# Binder design review: a CopG family transcriptional regulator

The target is a CopG family transcriptional regulator from Alphaproteobacteria.

Target sequence: MTRQDRLQTFVSLPVSNWVRQSAADQGESVSVFIRDLIIAAWHRDNETKDRPTALDPARQNVFISVALDALLAGHPDPTLRETTHEAYRRRLERLGLALSTNMGGHSHEA

Starting minibinder: SNNYGQFSEEQFDYLLFLASAIVKKSDSKFLRGLLKFLEEWRKLVQEDIEEAKKTEAGKDKQYMEWLNQLLRFLEIFISMIEEKLKSQ

In silico complex, binder last:
């Protein structure tokens, strides 16, 4: 016997319309379509089996960021991590006018 | 340009900024060990690129562009270390 639980939420009208149309396109009820989306998303997020890390650029980029931060944290200079992140924050502040309009190709040239 | 890695371009800049800080503040002994590690990583990435070309993954332009960008990151990082070691 499987215990089932009900989830409830609200979505915007465009999202609601998309869900209804998608369910109809597949010949499914809205409830079945939503349940299948949730199960698929859960399966993708269950890290133990579904996604080789080497083939996922977003996860690999996070890994590299964590690795470089760990090198900073383990560095013999105990202030390096803090001063580096403070310096990067200041760089972002100068580019921050650019980050608020980050759709343009802002230059990183030396 | 930045058409295939717009989020990657900003993260790329961040990662190079961290790499530069590490290189500037590290002594030659640490940098020689790091250089060896990065050269081994570059080799693994080059092998991944070659392996991907043999499979359906090689047809995925975004994935191949990301692999080449990772290779470029490693080459720049290595170059930073080599330049500092040469200046010592």
């Amino acid at each position: 016997m499987t215990r089932q639980d009900r989830l409830q939420t609200f979505v915007s009208l465009p999202v609601s319309n998309w869900v209804r149309q998608s369910a109809a396109d597949q010949g499914e009820s809205v409830s079945v379509f939503i349940r299948d989306l949730i199960i698929a998303a859960w399966h993708r997020d269950n890290e133990t089996k579904d996604r080789p890390t080497a083939l996922d650029p977003a996860r690999q980029n996070v890994f590299i960021s964590v690795a470089l931060d760990a090198l900073l944290a383990g560095h013999p200079d105990p202030t390096l991590r803090e001063t580096t992140h403070e310096a990067y924050r200041r760089r972002l502040e100068r580019l921050g006018l650019a980050l608020s309009t980050n759709m343009g190709g802002h230059s990183h040239e030396a | 340009s930045n058409n295939y890695g717009q989020f990657s371009e900003e993260q790329f800049d961040y990662l190079l900024f961290l790499a530069s800080a590490i290189v500037k503040k590290s002594d030659s002994k640490f940098l020689r060990g790091l250089l060896k590690f990065l050269e081994e990583w570059r080799k693994l990435v080059q092998e991944d690129i070659e392996e991907a070309k043999k499979t359906e993954a090689g047809k995925d332009k975004q994935y191949m562009e990301w692999l080449n960008q990772l290779l470029r990151f490693l080459e720049i990082f290595i170059s930073m270390i080599e330049e500092k070691l040469k200046s010592q």

All structures here are computer models, and all binding effects are predicted from them rather than measured.

## The binder's helices and loops

Round 1 makes two substitutions in the binder, Ala19Asp in helix 1 and Leu34Arg in helix 2. The starting design cannot be placed reliably on the target, so none of its residues has known partners. The modelled interface deteriorates, and placement stays uncertain. Charges at formerly nonpolar sites may disturb helix packing, though neither substitution is tested alone.

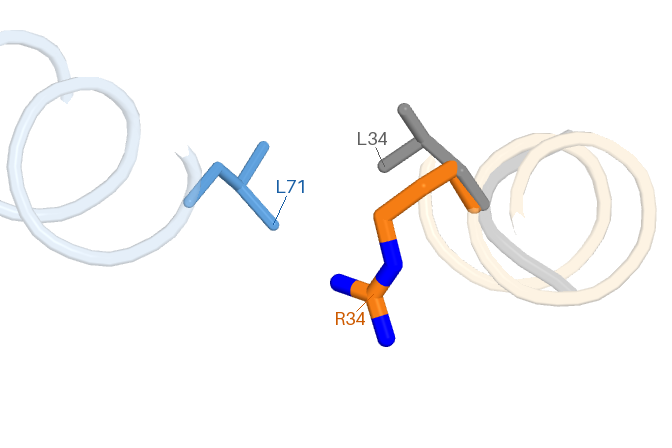
Leu34Arg near target Leu71 in superposed designs, with the old side chain gray, the new one orange and target residues blue. Throughout, dashed lines are the polar contacts of just the one model drawn; the text counts only contacts that most of the models share.

Round 2 tries Ile22Met in helix 1 of the starting design. The modelled interface deteriorates, with no dependable contacts to explain why. Flexible methionine may pack less firmly than branched isoleucine.

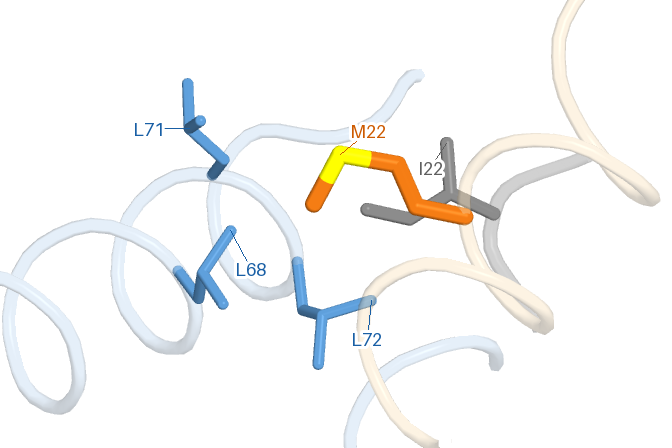
Ile22Met with target Leu68, Leu71 and Leu72.

Round 3 pairs Leu18Phe in helix 1 with Trp66Phe in helix 3, enlarging one side chain and shrinking the other. Together they make the modelled interface deteriorate. The binder's position remains unresolved, as does the cause.

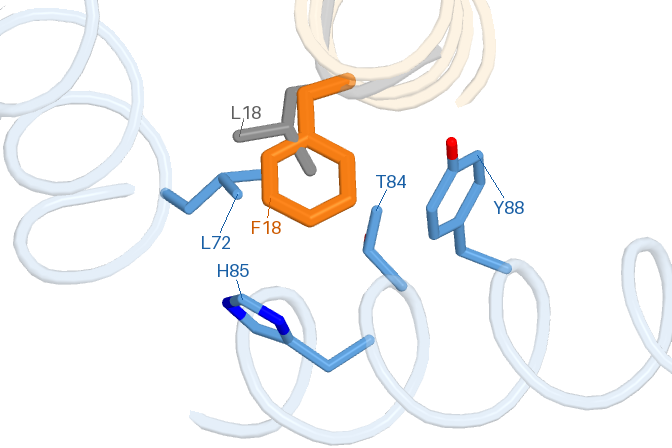
Leu18Phe in superposed designs, with target Leu72, Thr84, His85 and Tyr88.

Round 4 combines Ile22Val in helix 1 with Ser26Val in the following loop. Again the modelled interface deteriorates, without a settled arrangement. Losing either isoleucine's extra carbon or serine's hydroxyl could be responsible.

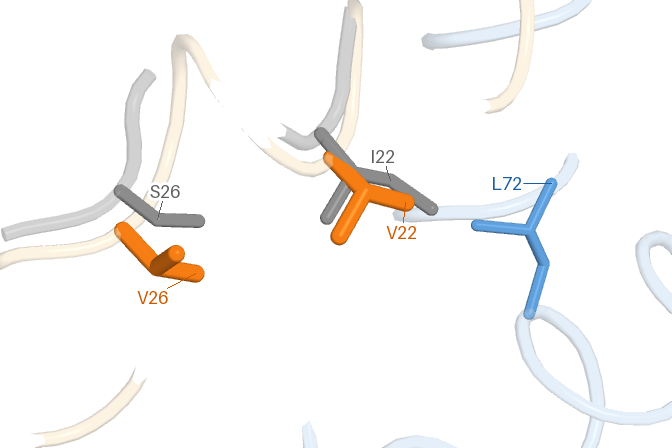
Ile22Val and Ser26Val in superposed designs, with target Leu72.

In round 5, Leu70Ile moves a side-chain branch in helix 3. The modelled interface is about the same, with placement still unclear, and the substitution is set aside.

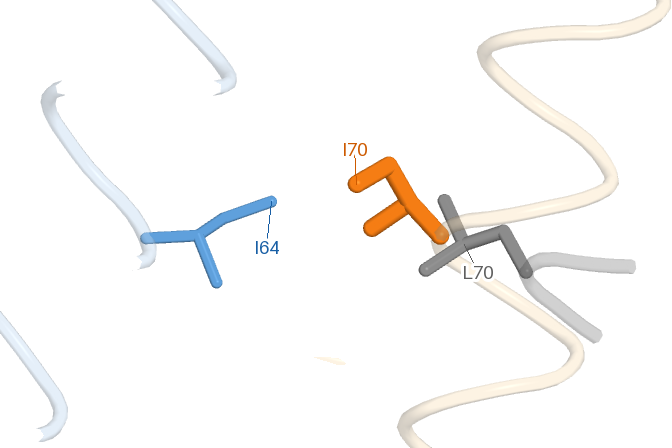
Leu70Ile with target Ile64.

Round 6 shortens an acidic side chain in helix 1 through Glu10Asp. The modelled interface holds level, perhaps because the charge is preserved, and Glu10 stays.

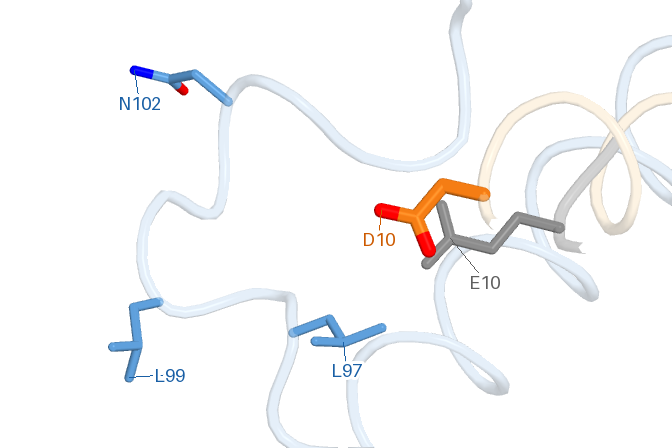
Glu10Asp with target Leu97, Leu99 and Asn102.

Round 7 adds negative charge to helix 1 with Gln11Glu and Phe17Glu. The modelled interface deteriorates. No contacts can be trusted, but the added charge and the lost aromatic ring are both plausible causes.

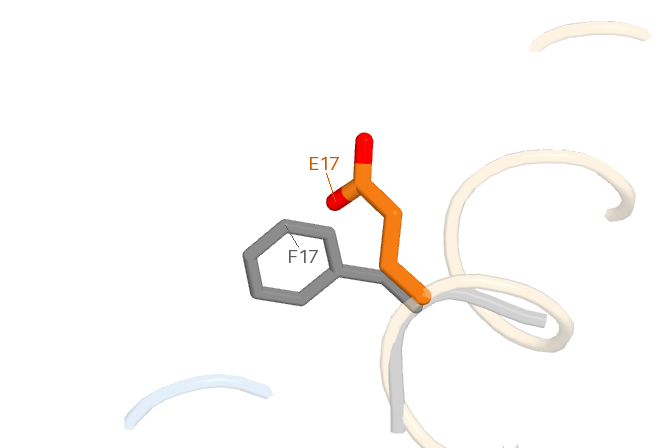
Phe17Glu in superposed designs, with no target residue close enough to draw.

Round 8 removes negative charge from the same helix with Glu10Thr and Asp13Asn. Here too the modelled interface deteriorates and placement is uncertain. Taken with round 7, this suggests that net charge alone is a poor guide.

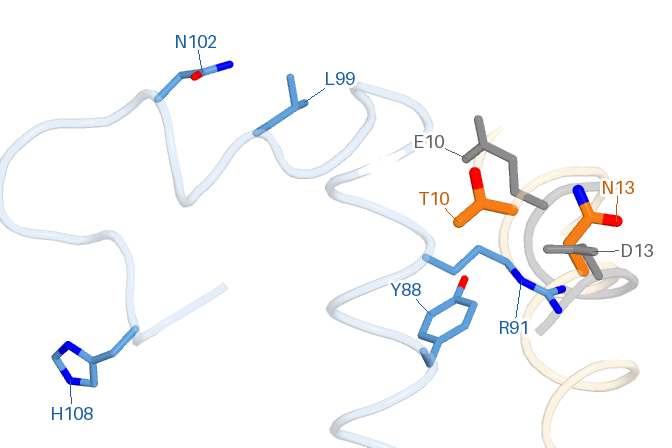
Glu10Thr and Asp13Asn with target Tyr88, Arg91, Leu99, Asn102 and His108.

Round 9 puts an acid into helix 2 with Leu44Asp. The modelled interface is essentially unchanged. The aspartate finds no consistent partner on the target, which may explain the indifference, and it is not kept.

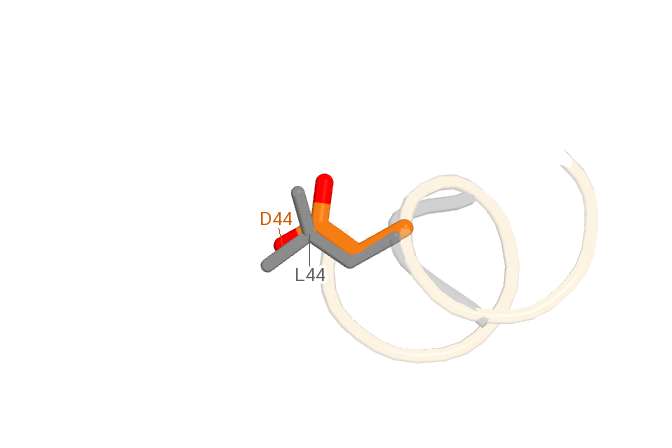
Leu44Asp in superposed designs, with no target residue close enough to draw.

Round 10 tests Leu15Met, a more flexible hydrophobic side chain in helix 1. The modelled interface neither gains nor loses appreciably, and the binder's position is still undefined.

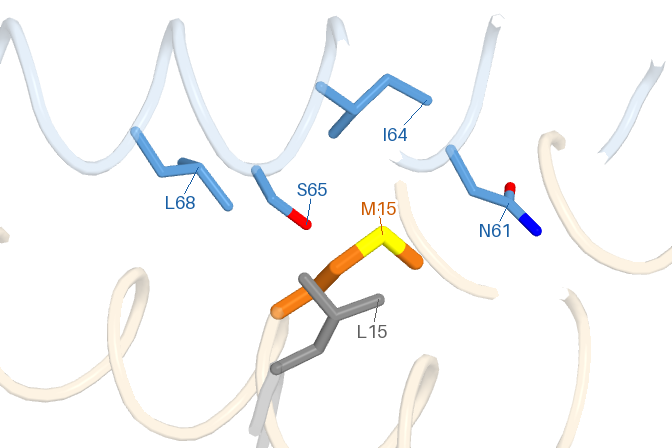
Leu15Met with target Asn61, Ile64, Ser65 and Leu68.

In round 11, Asn68Lys adds a positive charge to binder helix 3. This leaves the modelled interface much as it was, with no reliable contacts to interpret.

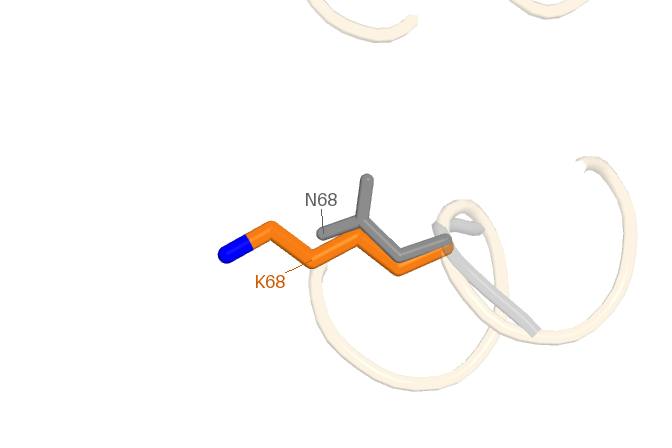
Asn68Lys in superposed designs, with no target residue close enough to draw.

Round 12 makes the loop before helix 1 more hydrophobic with Ser8Leu. The modelled interface stays level and placement stays doubtful. The starting sequence remains the best design so far.

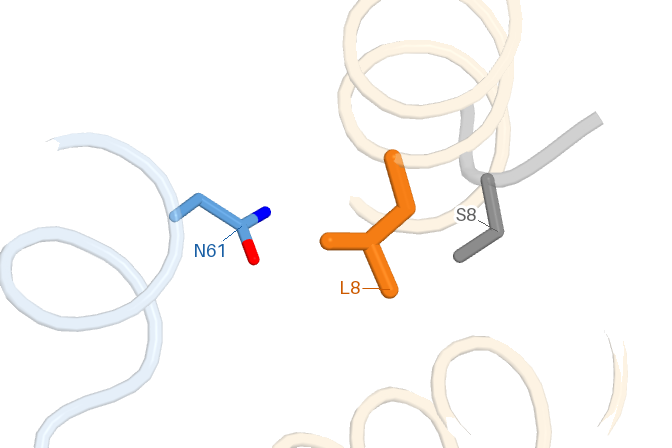
Ser8Leu with target Asn61.

## Along binder helices 1 and 2

Round 13 combines Leu15Phe in helix 1 with Ser28Pro at the start of helix 2, neither old residue having known partners. The modelled interface improves, and both substitutions are carried forward. The binder now takes a defined position, with Phe15 against target Ile64, Ser65 and Leu68, while Pro28 has no lasting contact. The ring plausibly anchors the binder on this largely nonpolar helix face, and proline may help start helix 2, but this round cannot separate them.

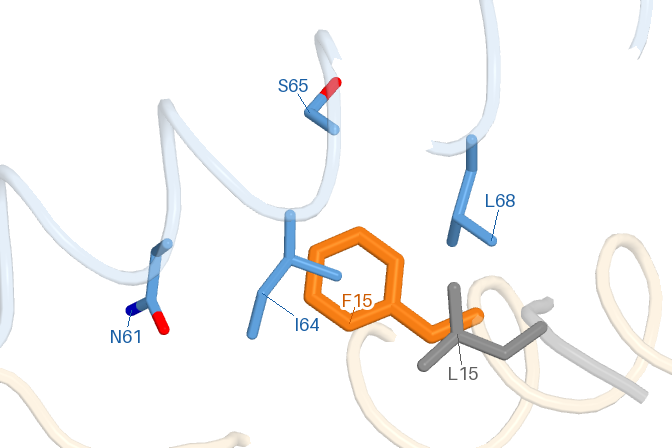
Leu15Phe with target Asn61, Ile64, Ser65 and Leu68.

Round 14 makes Asp48Ala in helix 2, where the aspartate forms a salt bridge with target Arg51. The modelled interface improves, giving a new best design so far. Ala48 rests against Leu55 in a target loop. Elsewhere, binder Ile22 gains contact with target Leu68, and binder Tyr63 trades packing against Leu55 for a hydrogen bond to its backbone. A small nonpolar group beside that leucine seems to be worth more than the salt bridge.

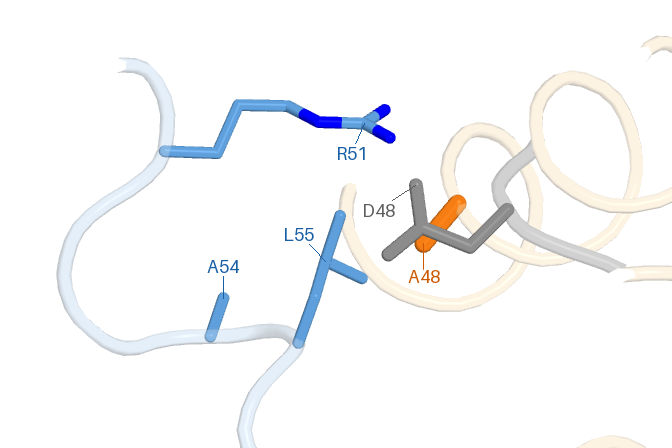
Asp48Ala with target Arg51, Ala54 and Leu55.

Round 15 applies Phe15Leu, removing the ring that lies on target Ile64, Ser65 and Leu68. The modelled interface deteriorates, so Phe15 stays. Leucine still reaches Ile64 and Leu68 but loses Ser65. This reversal isolates position 15 and suggests that the ring's breadth matters, consistent with methionine bringing no gain in round 10.

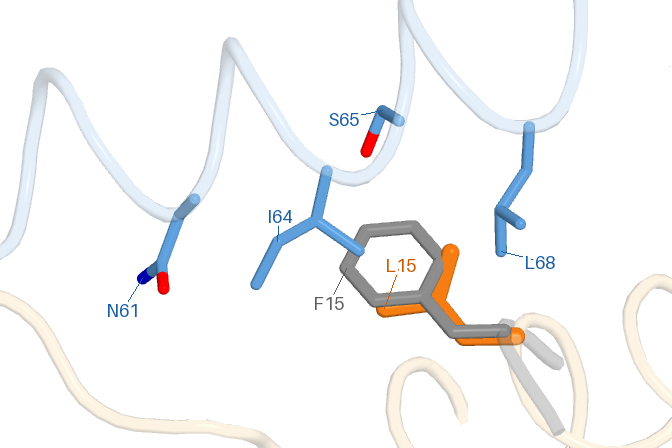
Phe15Leu with target Asn61, Ile64, Ser65 and Leu68.

## Around target Leu72, His85 and Tyr88

Round 16 brings Leu18Ala to helix 1, trimming a side chain that sits against target Leu68 and Leu72. The modelled interface improves, and the alanine joins the best design so far. Ala18 only grazes target Leu68, Leu72 and Thr84, so its contacts alone do not explain the gain. A small residue may let the helix settle more comfortably, which would fit round 3, although phenylalanine came there with a second substitution.

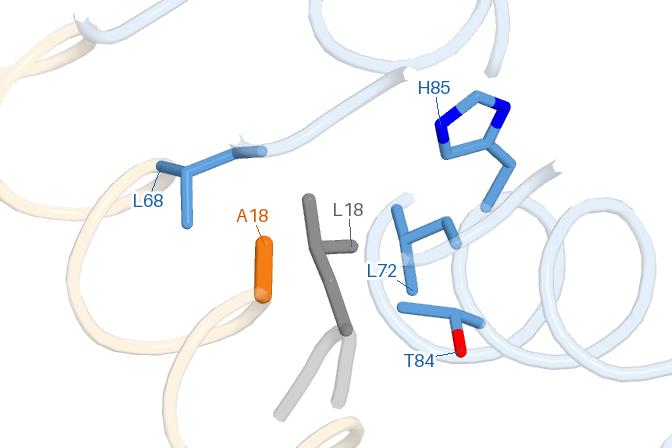
Leu18Ala with target Leu68, Leu72, Thr84 and His85.

Round 17 tests Tyr14Asp in helix 1. The tyrosine lies against target His85 and Tyr88, hydrogen-bonds to His85 and has a backbone hydrogen bond with Tyr88. The modelled interface deteriorates sharply, and Tyr14 is retained. The variant can no longer be positioned reliably. Short, charged aspartate probably cannot replace a ring that provides both packing surface and a far-reaching hydroxyl.

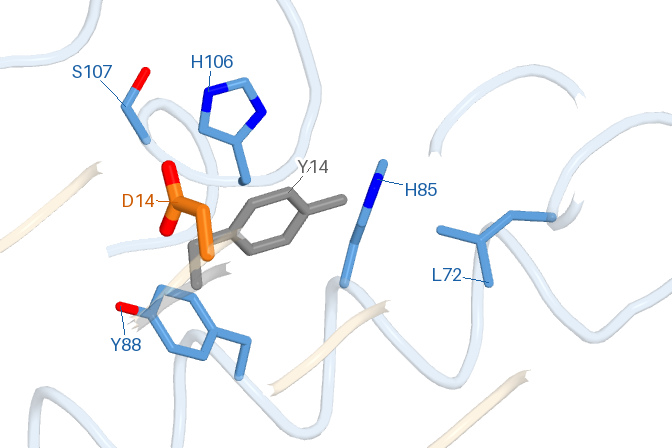
Tyr14Asp in superposed designs, with target Leu72, His85, Tyr88, His106 and Ser107.

## From target Leu55 to Ile64

Round 18 makes Trp41Tyr in helix 2, where tryptophan leans on target Phe63 and Ile64. The modelled interface improves, and the substitution is kept. Tyr41 holds on to Phe63, gives up Ile64 and forms a hydrogen bond with target Gln60. Tyrosine likely suits this boundary between nonpolar and polar surface because its ring serves one side and its hydroxyl the other.

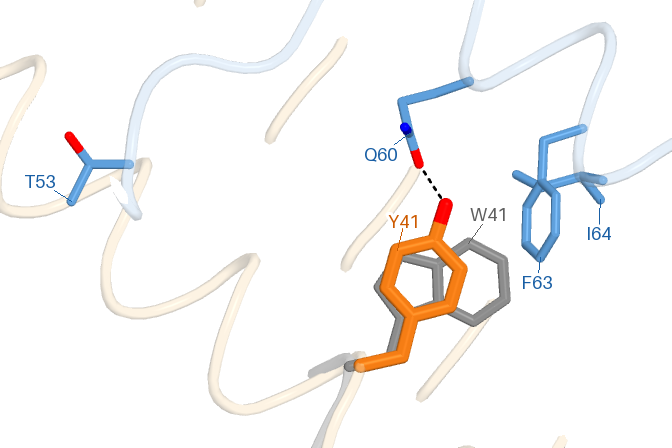
Trp41Tyr with target Thr53, Gln60, Phe63 and Ile64.

Round 19 pairs Trp66Ala with Leu70Ile in helix 3. Trp66 covers target Leu55, Pro57 and Gln60 and hydrogen-bonds to Asn61, while Leu70 only brushes Leu55 and Ile64. With both substitutions the modelled interface improves, and both are kept.

Ala66 touches just Pro57, whereas Ile70 fits against target Pro57, Gln60 and Ile64. Binder Tyr41, Val45 and Glu56 gain contacts with target Ile64, Leu55 and His43, respectively, and binder Phe7 loses Ile64. Removing the bulky indole may let helices 2 and 3 reseat. Leu70Ile alone was neutral in round 5, but in a design with no defined position, so neither substitution can take sole credit.

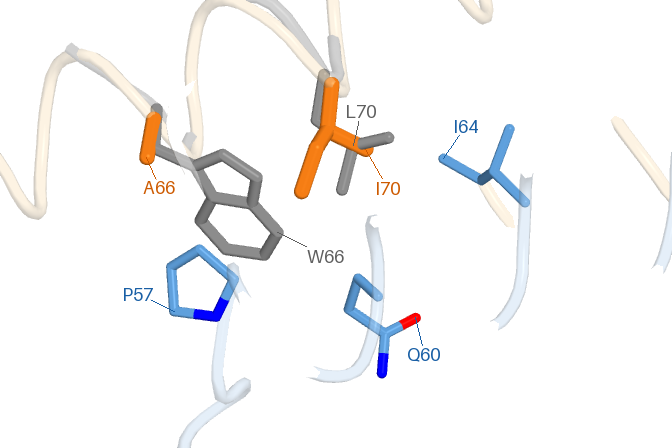
Trp66Ala and Leu70Ile in superposed designs, with target Pro57, Gln60 and Ile64.

## The interface as a whole

The best design overall comes from round 19 and carries Leu15Phe, Leu18Ala, Ser28Pro, Trp41Tyr, Asp48Ala, Trp66Ala and Leu70Ile. Its modelled interface improves greatly on the start and is predicted with confidence.

Final sequence: SNNYGQFSEEQFDYFLFAASAIVKKSDPKFLRGLLKFLEEYRKLVQEAIEEAKKTEAGKDKQYMEALNQILRFLEIFISMIEEKLKSQ

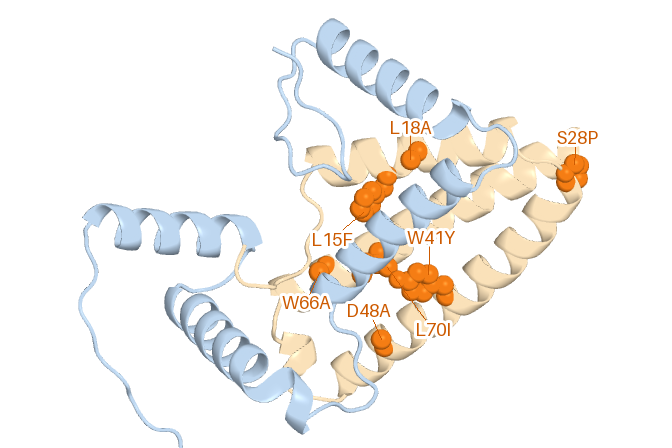
The final complex, with the target pale blue, the binder pale orange and side chains that differ from the start as orange spheres.

The predictions favor a binder that covers the target's nonpolar helix face from Phe63 to Leu72 and extends to the patches on either side. In helix 1, that means phenylalanine at position 15 against target Ile64, Ser65 and Leu68, tyrosine at 14 against His85 and Tyr88, and a small residue at 18. In the final model, binder Ile22 also meets target Leu71 and Leu72, binder Phe17 lies along target Thr84 to Arg91, and binder Asp13 forms a salt bridge with Arg91. These look worth preserving, though they were varied only in poorly placed designs, and positions 13 and 17 never alone.

Toward target Leu55, Pro57 and Gln60, the predictions favor compact nonpolar side chains: alanine at binder position 48, and alanine at 66 together with isoleucine at 70. At 41 they prefer tyrosine, which combines packing with a hydrogen bond. They argue against giving up the rings at 14 and 15, placing an acid at 14 or 48, and keeping a bulky residue at 18 merely because it touches more of the target.